Scientist: The surface this nanobody covers on a bacterial short chain dehydrogenase is largely helical, mixing hydrophobic and positively charged side chains. Numbering runs sequentially along each chain, without an antibody scheme.

The target is: MDAFAAFVISERGTPQVLVNNAGIGRFNPLVDLSLADWDDTMGVNVRSLYLVTRAFLKGMLDAGTGTIVNIASLAGKNGVEGGTAYCASKHAVLGFSKALMLEVRKRGVRVVAVCPGSVATPFAEKGARVRHNRDRVLMAEDVAHAVLATLTASDRAMISELDIRPTNP

The starting binder is: EVKLVESGGGLVQPGGSLRLSCAASGSTYPYVLLGWYRQTPGKQRDLVADIFIDGDTDYGDSVKGRFTISRDNTKNTVYLQMNSLKPEDTAVYYCYGFQINGRDYWGQGTQVTVSS

A model of the two together, with the target as the first chain:
Amino acid sequence: MDAFAAFVISERGTPQVLVNNAGIGRFNPLVDLSLADWDDTMGVNVRSLYLVTRAFLKGMLDAGTGTIVNIASLAGKNGVEGGTAYCASKHAVLGFSKALMLEVRKRGVRVVAVCPGSVATPFAEKGARVRHNRDRVLMAEDVAHAVLATLTASDRAMISELDIRPTNP
Amino acid sequence: EVKLVESGGGLVQPGGSLRLSCAASGSTYPYVLLGWYRQTPGKQRDLVADIFIDGDTDYGDSVKGRFTISRDNTKNTVYLQMNSLKPEDTAVYYCYGFQINGRDYWGQGTQVTVSS
Repeated sequence: MDAFAAFVISERGTPQVLVNNAGIGRFNPLVDLSLADWDDTMGVNVRSLYLVTRAFLKGMLDAGTGTIVNIASLAGKNGVEGGTAYCASKHAVLGFSKALMLEVRKRGVRVVAVCPGSVATPFAEKGARVRHNRDRVLMAEDVAHAVLATLTASDRAMISELDIRPTNP
Repeated sequence: EVKLVESGGGLVQPGGSLRLSCAASGSTYPYVLLGWYRQTPGKQRDLVADIFIDGDTDYGDSVKGRFTISRDNTKNTVYLQMNSLKPEDTAVYYCYGFQINGRDYWGQGTQVTVSS
């Protein structure tokens, strides 16, 4: 199933908020990581980010307002064993976000990267017992609260990059 | 099931015109990008034209000024008006669509042949 998801909040056809949630991970030692796994990771996490953002950016710029929230990962700032493609893709999300922010900030468009640590999956909660280590990972609602904080900052301020981590990993 | 179905291909003389259509069915998600690629035997698919949901377009260099892409968002249909056709335009033309949910789709292709 497709793991990329974008969410757009519009007012009268004008996009106000775009949330890009790109998040497949393919993990293996590099010698065992297939070209297909590499291409899927870069396609879903990076190419989709470009396509969706371009599709709505002109509308935000024309309106002189808008916020783009890109869900990256702490893997965009760190290495993870077995995560060469994943980490590369999440670093690219951060690079993309920083470059775009500089390009558009004077035109009233905010660009925010949110970098979560480990997040419990909703599928695991529905289809199996939640692991007894729930206290050591983030829940989806924790990430949603961080996103909300970036959207509700005053107009004079932009939370351009935010890490959210389990308190006790 | 999501399908992209091309129509309008065929045989035409140099200097002639064709209009390709591609209808998208089977999904409620918006297409943020619709477009056309073409492929000749032994080569990779090349971009012909694409059009974003906001109407912004890109064209391959060899077709600028001769081809025009348009879309009807109410019908989820993309069109390619091909004018001043040349033998070099002979190829299989594929419809391409990318949805806001991150999924993309290809059509089956339609042959365009430009020959005297």

Colleague: Every structure and outcome here is computed rather than measured.

Scientist: Does V32->S/D104->S make a better or a worse binder?

Colleague: A far worse one, by prediction. Binder V32 in CDR1 originally rests against target A55 and F56, while D104 in CDR3 forms a salt bridge with target R47. Serines plausibly sacrifice both interactions, but this candidate cannot be placed reliably.

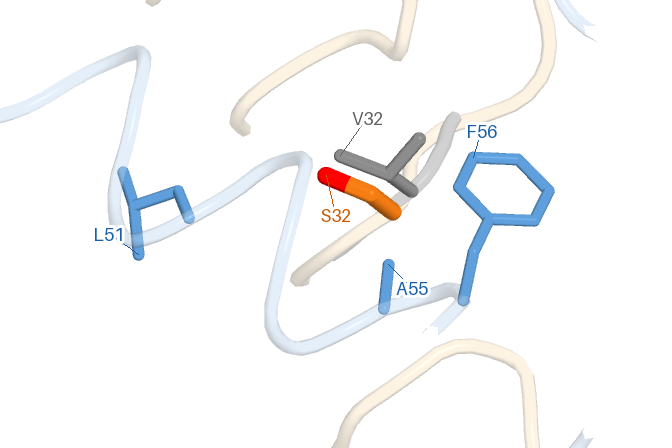
V32->S is shown with the old side chain gray, the new one orange, and target L51, A55 and F56 blue. Each close-up shows one of several predicted models, with close polar atoms joined by dashes; the description keeps to bonds found in a majority of the models.

Scientist: Does R103->F/D104->N tighten or loosen the modelled complex?

Colleague: It loosens it. Binder R103 has no stable partner, whereas F103 reaches target V44. Neutral N104 gives up the salt bridge and only grazes target R47, and packing shifts around binder V32, L33 and F98. The lost charge pair may outweigh the added hydrophobic contact.

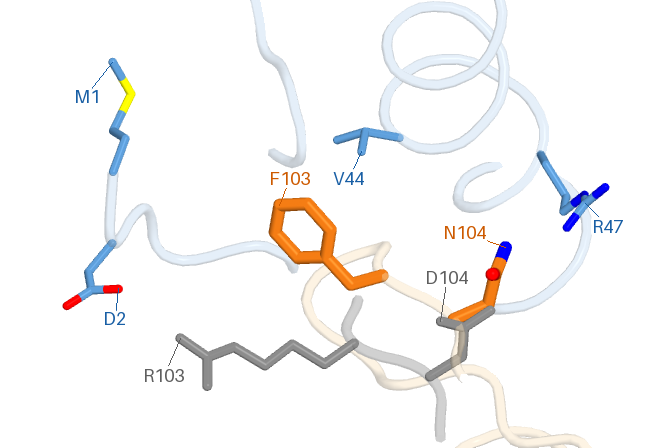
R103->F/D104->N is shown with target V44 and R47.

Scientist: I'm considering ordering D56->Q. Does it bind better or worse than the parent sequence?

Colleague: Better; predicted binding improves. In CDR2, D56 pairs with target R54. Glutamine instead hydrogen-bonds to that arginine's backbone and lies against target K58, perhaps helped by its extra length and its ability to donate hydrogen bonds. This candidate becomes the parent sequence.

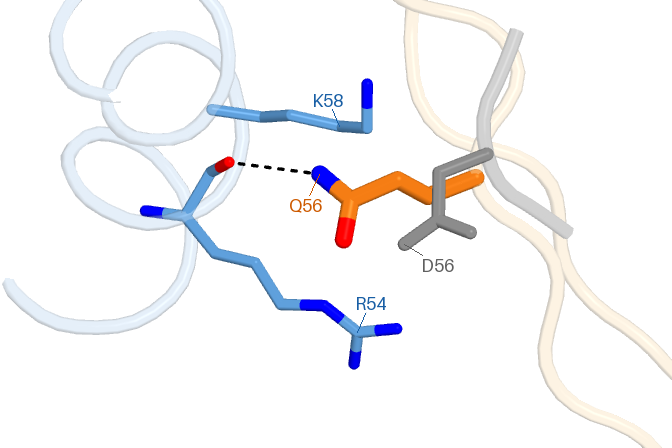
D56->Q is shown with target R54 and K58.

Scientist: Where does D54->N/D104->E land relative to that parent?

Colleague: Below it, in the predictions. Binder position 54 only skims target R54, A55 and K58 with either side chain. Binder D104 has little contact with target R47 in this parent, and the longer glutamate makes a salt bridge there. These contacts don't explain the drop.

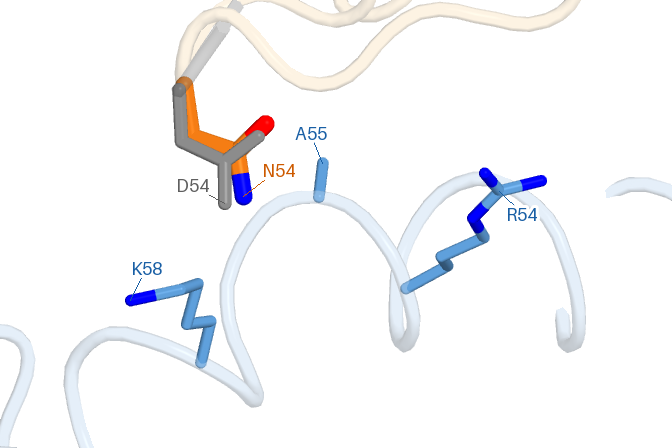
D54->N is shown with target R54, A55 and K58.

Scientist: If we swap in G102->L/D104->L, does the binder hold on any differently?

Colleague: Yes, its predicted hold is far weaker. Binder G102 just brushes target F4 and S48, while leucine settles against target A5, A22 and S48. L104, however, loses even the faint contact with target R47. Replacing an acid with a hydrophobic group near that arginine may be costly, though the mutations aren't separated.

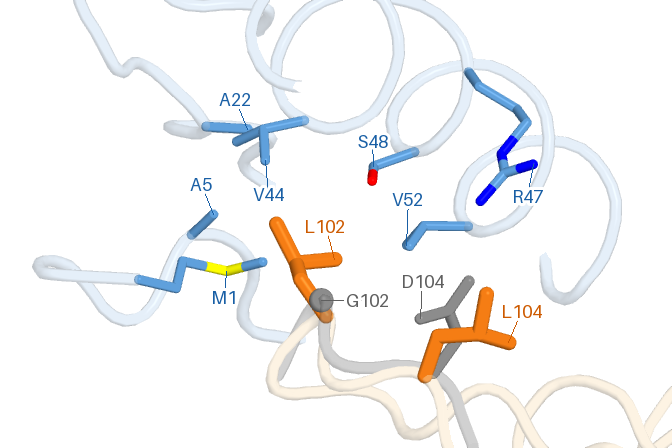
G102->L/D104->L is shown with target A5, A22, R47 and S48.

Scientist: Is the binder better or worse with Q56->E/D104->E?

Colleague: Worse, as modelled. E104 bridges to target R47 and binder I53 gains contact with target A55, but E56 loses the backbone bond to target R54 and most contact with K58. Glutamate lacks glutamine's hydrogen-bond donor, which may contribute.

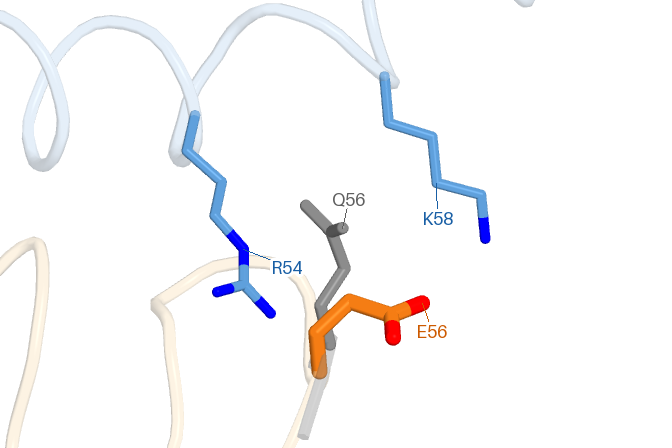
Q56->E is shown with target R54 and K58.

Scientist: In the model, does L33->F/D104->G tighten or loosen the complex?

Colleague: It loosens it greatly. In the parent, binder L33 lightly touches target L51, as binder D104 does target R47. Phenylalanine adds bulk and glycine adds flexibility, but with no dependable bound arrangement, the cause stays open.

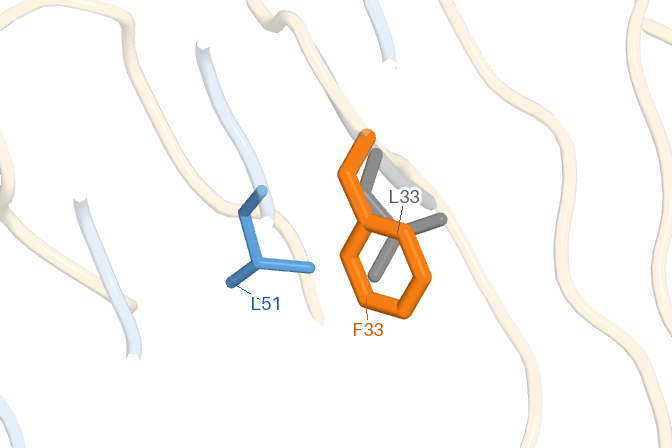
L33->F is shown with target L51.

Scientist: Should I expect better or worse binding if I order D58->A/D104->S?

Colleague: Much worse; predicted binding drops steeply. Binder D58 forms a salt bridge with target R54, and D104 sits near target R47. Removing both acids probably spoils the charge match, although the candidate's placement is too uncertain to show new contacts.

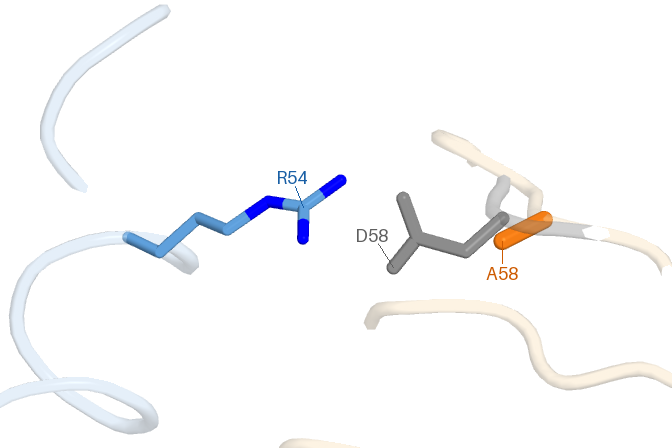
D58->A is shown with target R54.

Scientist: Where does D58->N/F98->Y land against the parent sequence?

Colleague: Far below it, by prediction. N58 reduces the salt bridge with target R54 to a hydrogen bond. Binder F98 sits against target S48 and L51; tyrosine keeps those contacts, adds R47 and bonds to the S48 backbone. Binder D104 also gains a bridge to target R47. Losing a charge or burying a hydroxyl could cost more than these additions return.

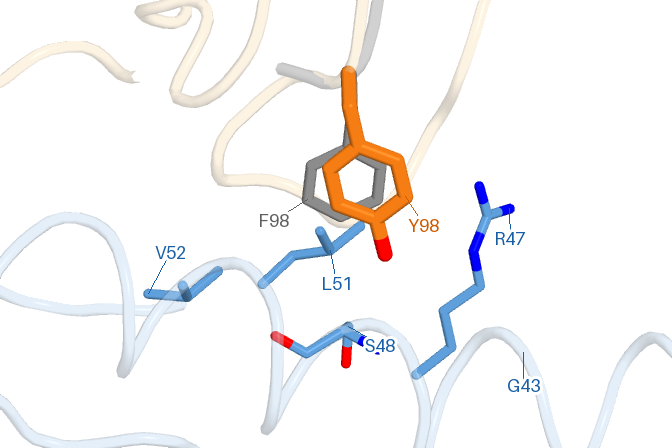
F98->Y is shown with target R47, S48 and L51.

Scientist: Does swapping in Q56->D/F98->Y change the binder's hold?

Colleague: Yes, it loses much of its modelled hold. D56 trades glutamine's contacts for the original bridge to target R54. Y98 still lies against target S48 and L51, adding a hydrogen bond to S48. Both tyrosine candidates fare badly, suggesting this spot prefers phenylalanine, but each carries another plausible liability.

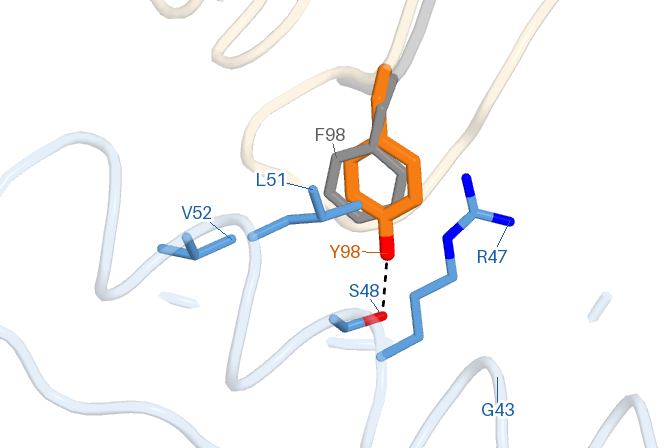
F98->Y is shown with target S48, L51 and V52.

Scientist: Would you assess D54->E/D58->S as a better or a worse binder?

Colleague: Worse, computationally. Binder D54 hardly engages the target, while the longer E54 hydrogen-bonds to the backbone of target G59. S58 loses the salt bridge to target R54, again suggesting that the binder's D58 matters.

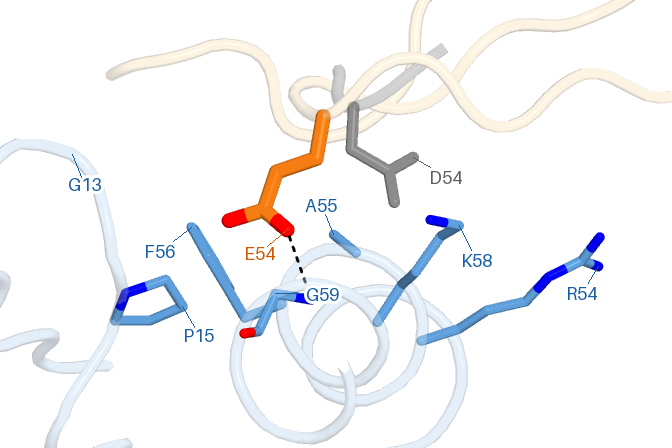
D54->E is shown with target R54, K58 and G59.

Scientist: Does D54->N alone tighten or loosen the modelled complex?

Colleague: It loosens it. Asparagine turns a glancing contact into a hydrogen bond with the backbone of target A55, but binder Q56 loses its bond to the backbone of target R54. That exchange appears unfavorable.

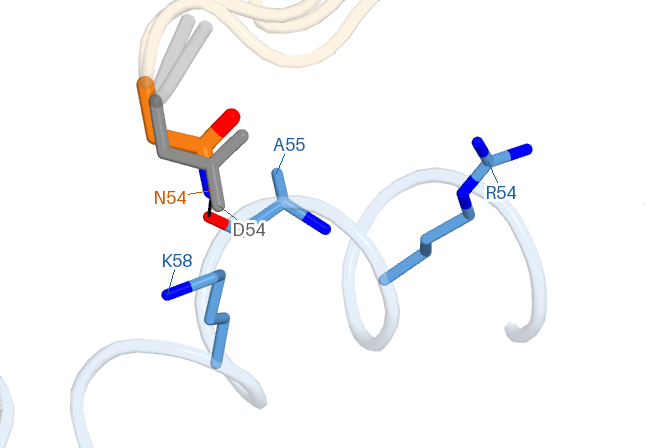
D54->N is shown with target R54, A55 and K58.

Scientist: Suppose I order D54->N/G102->M. Does it bind better or worse than the parent sequence?

Colleague: Better; expected binding improves. The same exchange of backbone bonds occurs, binder D104 bridges to target R47, and binder V32 leaves target A55. Where glycine offers almost nothing, M102 nestles against target A5, A6, A22 and S48. Since D54->N alone is unfavorable, methionine earns the credit in this setting, probably by filling space with its flexible, nonpolar chain. Both mutations join the parent sequence.

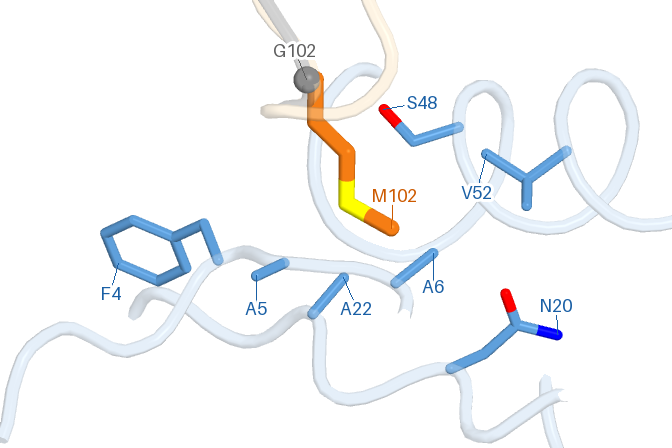
G102->M is shown with target A5, A6, A22 and S48.

Scientist: Where does Q56->D/D104->E land relative to this parent?

Colleague: Above it, in the predictions. Binder Q56 now only leans on target K58, and aspartate makes that a salt bridge. E104 keeps the bridge to target R47, while binder M102 loses target A6. Aspartate may suit position 56 here because glutamine's backbone bond is already gone, but neither mutation is isolated. Both carry forward.

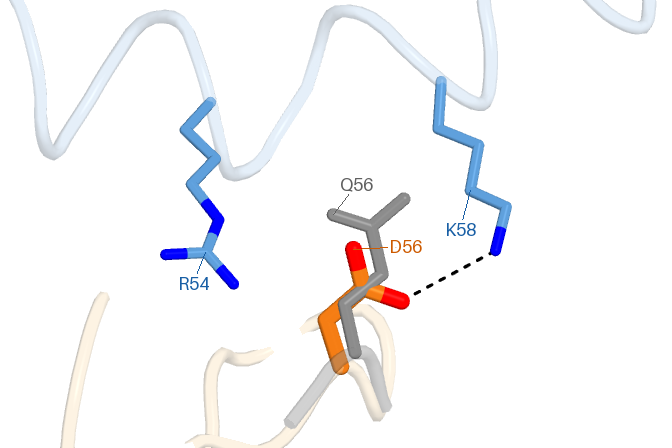
Q56->D is shown with target R54 and K58.

Scientist: With N54->R/N101->Q swapped in, does the binder hold on differently?

Colleague: Yes, its predicted hold is much poorer. The binder's new arginine gives up the backbone bond to target A55 for one to target G13, and contacts target P15 and F56. Binder position 101 stays peripheral, shifting from target A3 and F4 to A5. Positive charge near target R54 and K58 may be unwelcome, though the contacts don't settle it.

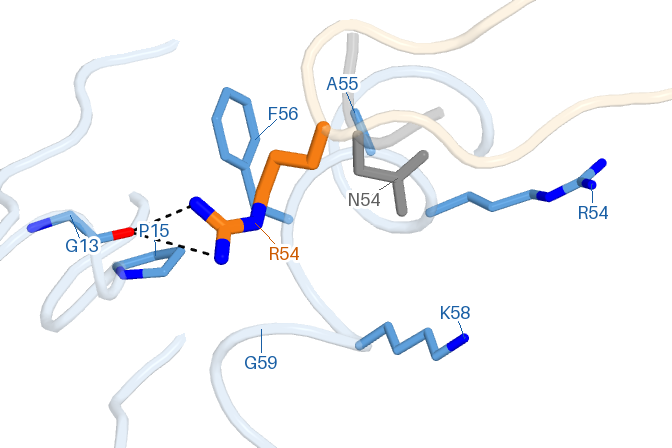
N54->R is shown with target G13, P15, A55 and F56.

Scientist: Which design is best overall?

Colleague: The one carrying D54->N/G102->M/D104->E, with position 56 back at aspartate. It is predicted to be far better than the start, with moderate confidence in its interface.

Its sequence is: EVKLVESGGGLVQPGGSLRLSCAASGSTYPYVLLGWYRQTPGKQRDLVADIFINGDTDYGDSVKGRFTISRDNTKNTVYLQMNSLKPEDTAVYYCYGFQINMREYWGQGTQVTVSS

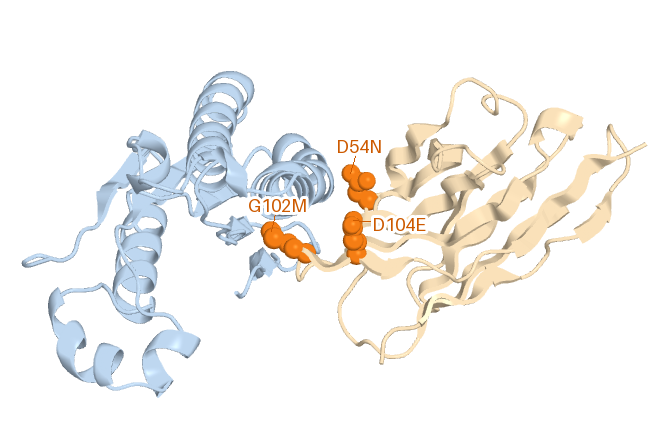
The final complex shows the target pale blue, the binder pale orange, and side chains differing from the start as orange spheres.

Scientist: So what does this target want from a binder?

Colleague: The predictions favor a hydrophobic center bordered by acids. Binder F52 and F98 cover the helix around target L51, binder I53 and I100 meet target F56, and I100 also bonds backbone to backbone with target A5. Flexible, nonpolar M102 extends the binder's coverage to target A3, F4, A22 and S48.

Around these, binder D56, D58 and E104 pair with target K58, R54 and R47 respectively. Binder Y96 also hydrogen-bonds to target R47, and binder N54 to the backbone of target A55, though N54 appears in improved candidates only alongside M102.

The predictions lean against removing the acids at binder positions 58 and 104, or placing tyrosine at 98 or arginine at 54, although all of those warnings come from paired mutations. An added contact is worth judging by what its neighbors give up.